Substitutions in a minibinder against a bacterial HicB-like antitoxin

Target, a bacterial HicB-like antitoxin domain-containing protein: MENSSKKLYNYTVLLEKEQDGGYHAFCPVLKGCHSQGDTFEEAVENITEAIELYLESLMADHQPIPKEDLIVKPLTIIV

Starting design, an 83-residue minibinder: SEEARERLAAPVKETVRRYFERRGEEVEVEEEEAGDLLTLTFESDKGREIRAELREEEDNRFLIRIYRPKGWFIELTQQPEDR

Here is the predicted structure of the unmutated complex.
């Protein structure tokens, strides 16, 4: 029986502050997965919904679920 | 083609239907064709709207954009024969 537990997926999202004061979020591992929100929290909620639908689309199409092999490294550049 | 577009529209409808089902919402679907673009509008009984745009590209590829206005979107590229 498949519903004995739900499967957990962990994905990193990046947020960008937009010129109008809102936020854009995207998930680097899931190409084409984006959200927008007037607040940080709204953008996170929206990208969470987008990721859920993205994964459901992959499952319905019998595609493998991307595993995150992402490293985020801030760099300081002096010019 | 219309046949390829319909083949791709079915999985999109199923995916969005499951999304609304998980939330306990009932959904109505409207379709609109304009040239090489098929637009699906899903509206739930709770007022939530999701739209899907399926646009035919070269070589029987389709760009699929599913989104909630002012909220989020996802973009996928698919071919009917690859399913």
């Amino acid at each position: 029986m498949e519903n004995s537990s739900k499967k957990l997926y962990n994905y990193t999202v990046l947020l960008e502050k937009e010129q109008d004061g809102g936020y854009h979020a995207f998930c680097p591992v899931l190409k084409g997965c984006h959200s927008q929100g007037d607040t940080f929290e709204e953008a996170v909620e929206n990208i969470t919904e987008a990721i859920e639908l993205y994964l459901e689309s992959l499952m319905a199409d019998h595609q493998p679920i991307p595993k995150e092999d992402l490293i985020v490294k801030p760099l300081t550049i002096i010019v | 083609s219309e046949e390829a577009r319909e083949r791709l529209a079915a999985p999109v409808k199923e995916t969005v239907r499951r999304y609304f089902e998980r939330r306990g919402e009932e959904v109505e679907v409207e379709e609109e064709e304009a040239g090489d673009l098929l637009t699906l509008t899903f509206e739930s009984d709770k007022g939530r709207e999701i739209r899907a745009e399926l646009r035919e590209e070269e070589d029987n590829r389709f760009l699929i954009r599913i989104y909630r206005p002012k909220g989020w979107f996802i973009e996928l590229t698919q071919q009917p024969e690859d399913r």

The target site comprises a strand region (H24, C33–Q36), a helical face from N46 to D61, and nearby loop residues. The binder's fifth strand pairs with the target backbone through G71, F73 and E75, while its first helix lies against the helical face, where nonpolar A50, L53 and Y54 are flanked by acidic E49, E52, E56 and D61. All structures and outcomes are computed, not measured by experiment.

Each substitution is made in the binder, on the current lead, which is initially the starting design.

Round 1. Following I74Y, the complex shows greatly impaired predicted binding. I74, on the fifth strand, rests against target C33, A50, L53 and Y54, whereas the tyrosine variant cannot be placed reliably on the target. A large ring with a polar hydroxyl probably fits this nonpolar patch poorly.

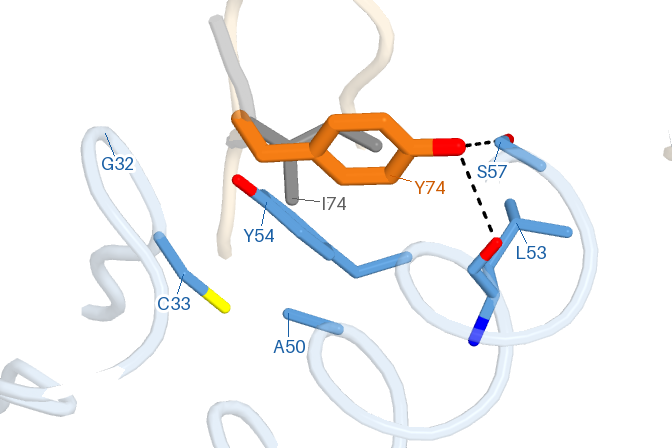
I74Y near target A50, L53 and Y54, with the old side chain gray, the new one orange and target residues blue. Here and below, any dashes link polar atoms that lie close in one sampled model; a bond that most other predictions lack is treated as absent in the text.

Round 2. When R22K is applied, predicted binding persists essentially unchanged. R22, on the first helix, forms salt bridges with target E52 and E56, and lysine keeps only the latter. A flexible positive side chain reaching E56 appears sufficient. The lead retains arginine.

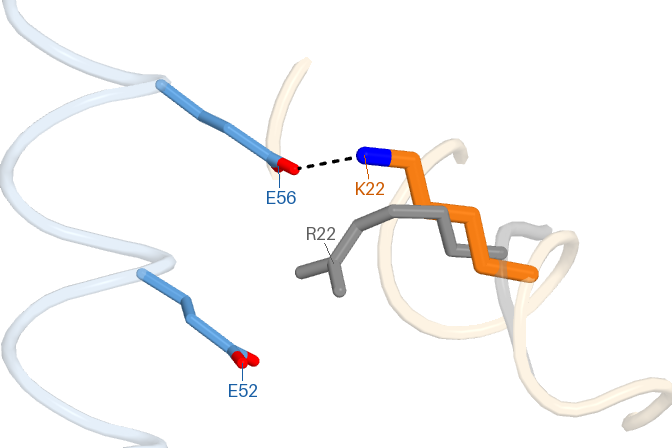
R22K beside target E52 and E56.

Round 3. With I74L and E75S in place, the target is predicted to be engaged less well than by the current lead. No dependable binding arrangement emerges to compare with the nonpolar contacts of I74 or the backbone hydrogen bond from E75 to target G32. Leucine branches differently and generally favors strands less than isoleucine, but either substitution could be responsible.

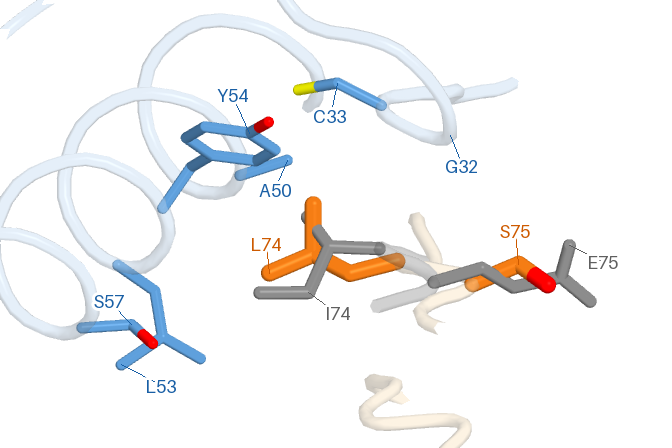
I74L and E75S near target G32, C33, L53 and Y54.

Round 4. Following W72Y, modelled binding is impaired. W72, on the fifth strand, lies against target S35, N46, E49, A50 and L53 and hydrogen-bonds to E49. Tyrosine keeps that bond but loses N46; binder I66 also leaves target L53, and I74 leaves target C33. The smaller ring may support the surrounding packing less well.

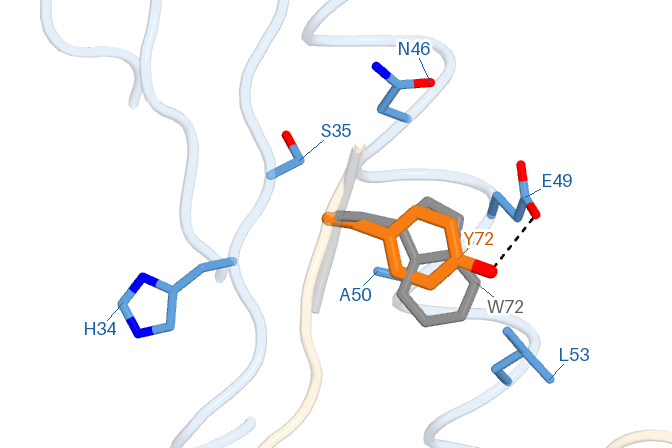
W72Y among target S35, N46, E49, A50 and L53.

Round 5. When R22H is applied, the interaction is expected to weaken. The variant's position on the target is uncertain, so its contacts are unknown. Histidine is shorter than arginine and mostly uncharged at neutral pH, making it a likely poor partner for target E52 and E56.

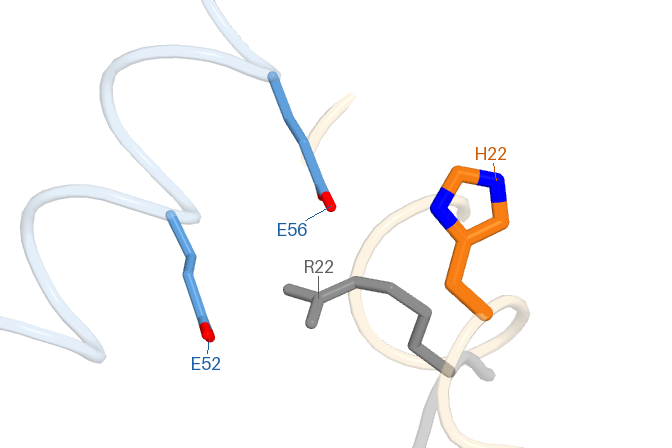
R22H beside target E52 and E56.

Round 6. With F73W in place, predicted engagement is better than with the current lead. F73 contacts only target H34; tryptophan preserves the backbone hydrogen bond there and spreads across H24, H34, S35 and Q36. Binder R22 also settles against target E56. The broader ring's coverage of the strand surface plausibly outweighs the loss of binder Y19's hydrogen bond to target E49 and I74's contact with target C33. This variant becomes the lead.

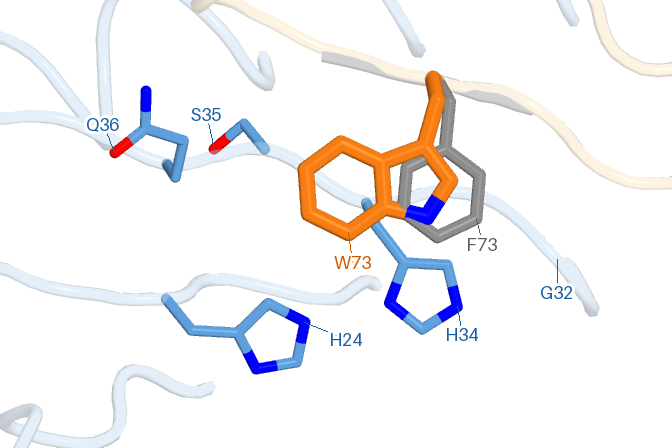
F73W against target H24, H34, S35 and Q36.

Round 7. Following P11V, the complex shows improved predicted binding. P11, on the first helix, only grazes target D61, while valine sits against both A60 and D61. The added packing may explain the gain, and removing proline may also regularize the helix. V11 joins W73 in the lead.

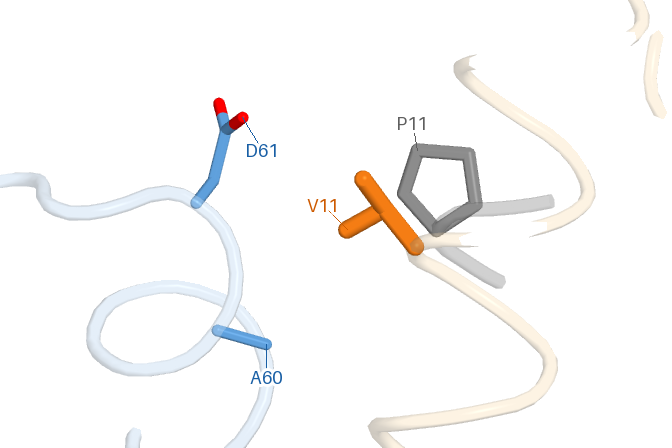
P11V beside target A60 and D61.

Round 8. When F20Y is applied, binding should remain about the same. Neither ring at this first-helix position makes lasting contact with the target, so the added hydroxyl finds no partner there. The lead keeps F20.

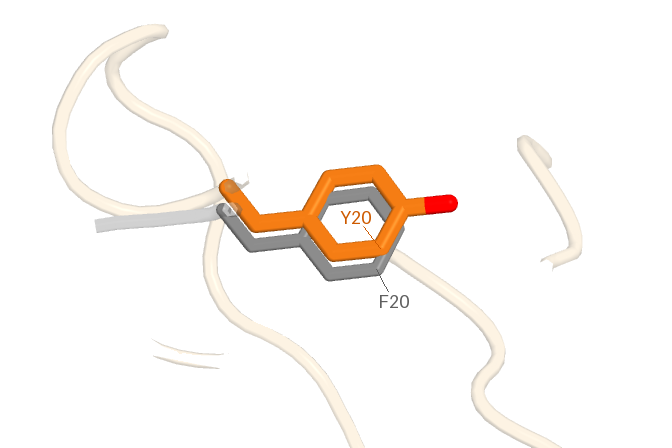
F20Y, with no target residue close enough to draw.

Round 9. With W72Y in place, now alongside V11 and W73, predicted engagement is far worse than with the current lead. Tyrosine retains all of tryptophan's target partners this time, including N46, so losing N46 cannot be the general explanation. Binder Y19 gains contact with target E52, but T15 and I66 both lose target L53, again suggesting looser packing nearby.

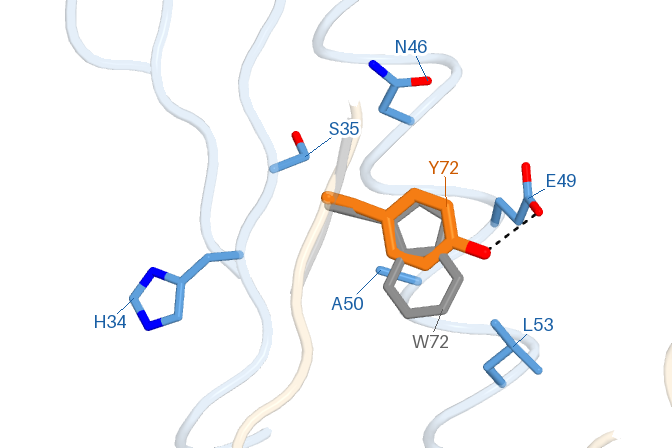
W72Y near target N46, E49, A50 and L53.

Round 10. Following R22Y, computed binding is greatly impaired. In this lead, R22 lies against target E56 and forms a salt bridge with it; tyrosine instead hydrogen-bonds to target K6. Binder R18 picks up a salt bridge to E56, while T15 loses target L53. The new bonds apparently cannot compensate for removing the charge at position 22.

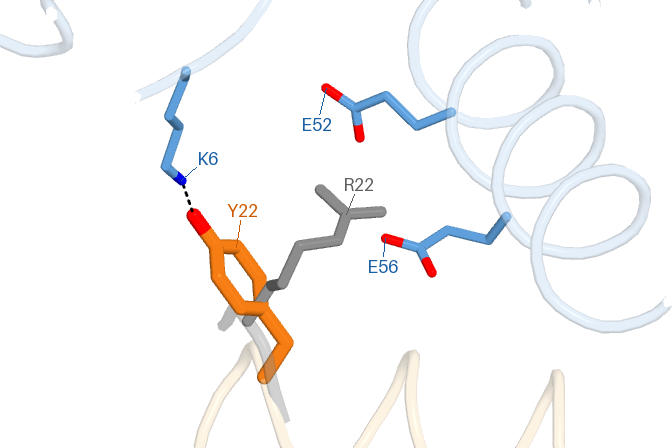
R22Y with target K6, E52 and E56.

Round 11. When E21A is applied, predicted binding stays about level. Neither residue at this first-helix position holds a contact with the target. Binder R18 gains a salt bridge to target E56 without evident benefit, and the substitution is not kept.

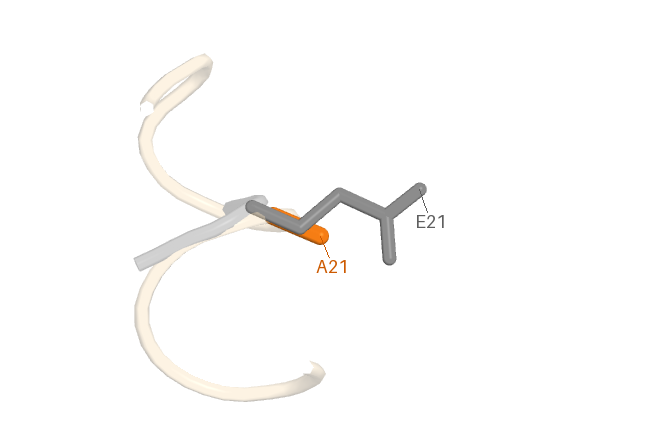
E21A, with no target residue within drawing range.

Round 12. With R22W in place, the target is expected to be engaged less well than by the current lead. Tryptophan leans on target E52 but gives up the E56 salt bridge. Binder V11 also loses target D61, and T15 and I66 lose target L53. As with histidine and tyrosine, a ring seems a poor replacement for a flexible cation.

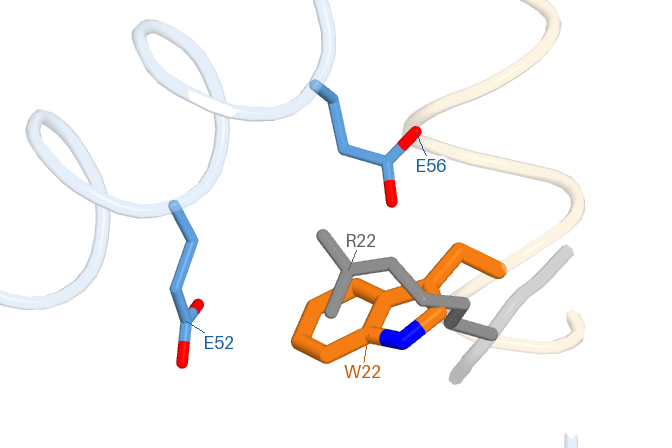
R22W beside target E52 and E56.

Round 13. Following T15A and Q79R, the complex shows improved predicted binding. On the first helix, alanine keeps threonine's contacts with target E56 and S57 but not L53. Binder V16 now reaches L53 as I66 leaves it, R18 pairs with target E56, and Y19 meets target E52. Loop position 79 has no persistent target contact before or after. Small, helix-favoring alanine may let the helix seat better, and arginine may complement the acidic target from a distance, but their contributions cannot be separated. Both enter the lead.

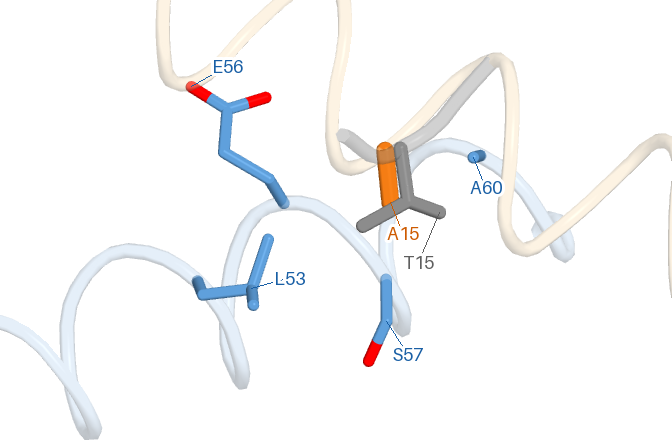
T15A near target L53, E56, S57 and A60.

Round 14. When R7A and E81Q are applied, modelled binding is essentially unchanged. Alanine removes the first helix's salt bridge from R7 to target D61, while loop position 81 stays clear of the target in both forms. That bridge appears dispensable, unless removing the negative charge at 81 offsets its loss. Neither substitution is kept.

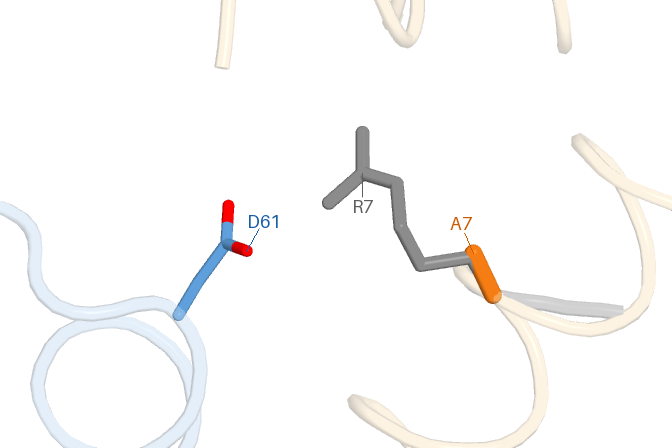
R7A beside target D61.

Round 15. With R23K in place, predicted engagement matches that of the current lead. Both residues form a salt bridge from the first helix to target E52, suggesting that either cation serves. The lead retains R23.

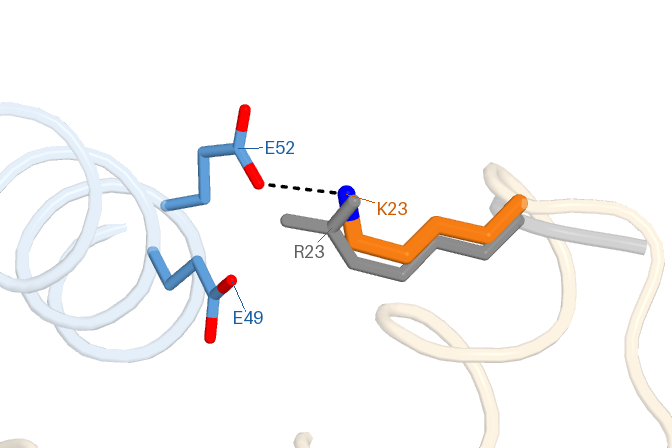
R23K near target E49 and E52.

Round 16. Following W72Y, now in the lead carrying A15 and R79, predicted binding is greatly impaired. Tyrosine again keeps the hydrogen bond to target E49 but loses N46. Binder V16 leaves target L53 as I50 reaches it. In every background, tyrosine disturbs the packing around L53, which suggests that the full tryptophan ring matters beyond its hydrogen bond.

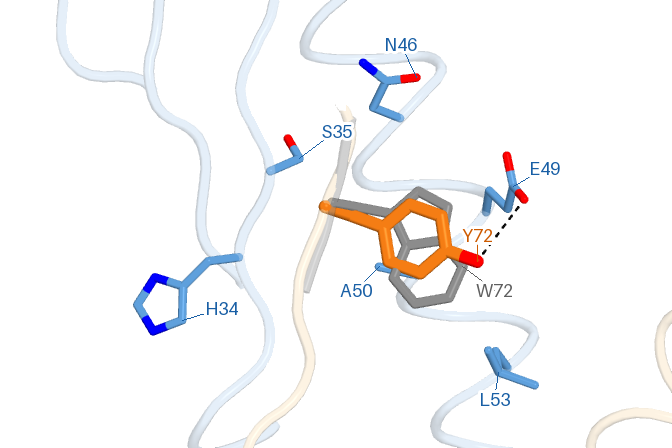
W72Y against target S35, E49, A50 and L53.

Round 17. When K70H is applied, binding should persist largely unchanged. K70, in the loop before the fifth strand, only brushes target Q36 and N46, and histidine only brushes N46. Such marginal contacts probably contribute little, and K70 stays.

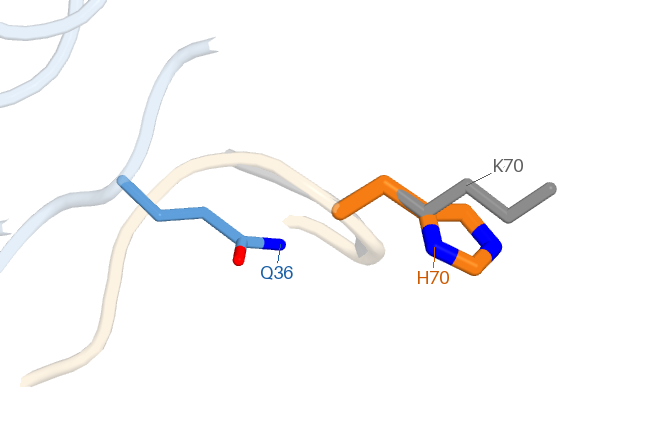
K70H near target Q36.

Round 18. With I74F in place, predicted engagement is far worse than with the current lead. Phenylalanine keeps target L53 and Y54 and trades A50 for C33, while binder I50 gains L53. However, binder E75 loses its backbone hydrogen bond to target G32, and W73 loses target Q36. The ring seems to pry the paired strands apart, implying that bulk, even without tyrosine's hydroxyl, is unfavorable here.

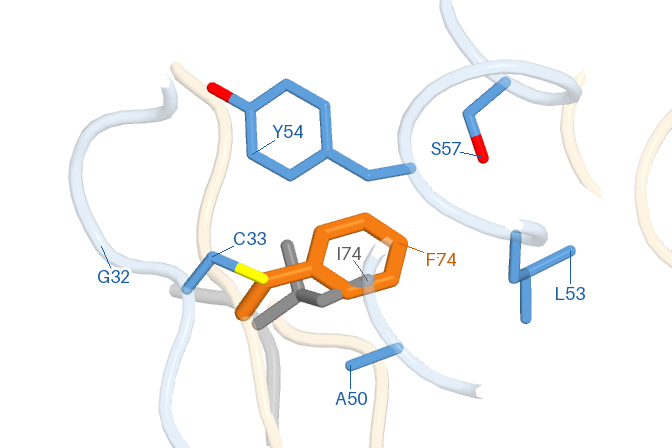
I74F among target G32, C33, A50, L53 and Y54.

Round 19. Following E28T, the complex shows about the same predicted binding. This first-strand position has no sustained target contact with either side chain, consistent with the neutral result. The lead keeps E28.

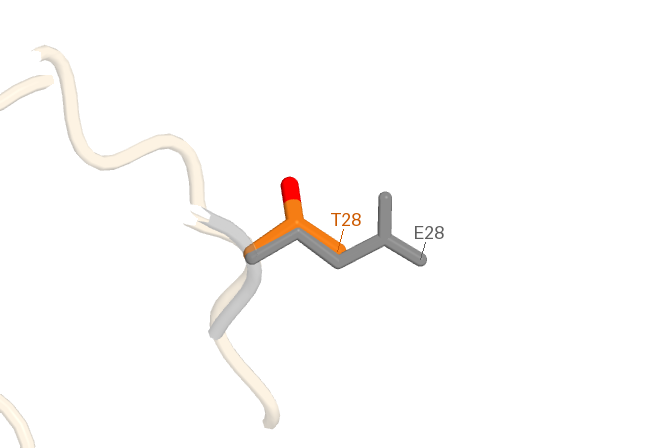
E28T, with no target residue near enough to show.

The best design overall is the lead from round 13, carrying P11V, T15A, F73W and Q79R. It is predicted to bind far better than the starting design, with a confidently modelled interface.

Final sequence: SEEARERLAAVVKEAVRRYFERRGEEVEVEEEEAGDLLTLTFESDKGREIRAELREEEDNRFLIRIYRPKGWWIELTQRPEDR

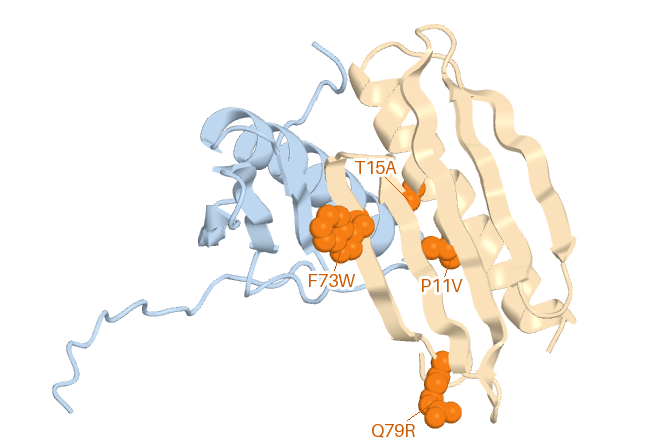
The final complex, with the target pale blue, the binder pale orange and side chains that differ from the start as orange spheres.

The predictions favor a binder strand whose positions 71, 73 and 75 pair with the backbone of target Q36, H34 and G32. Along it, they favor tryptophan at 72 against the target helix, tryptophan at 73 across the target strand surface, and compact, branched isoleucine at 74 against target A50, L53 and Y54.

On the binder's first helix, they favor valine over proline at 11, facing target A60 and D61. Alanine at 15 is favored in combination with R79, with V16 and Y19 covering target L53. Positions 22 and 23 suit long, positive side chains directed at target E56 and E52, and either arginine or lysine serves.

The substitutions to avoid, on these predictions, are tyrosine at 72, aromatic rings at 22 or 74, and the I74L and E75S pair. Those tried at peripheral binder positions 20, 21, 28 and 70 make little predicted difference.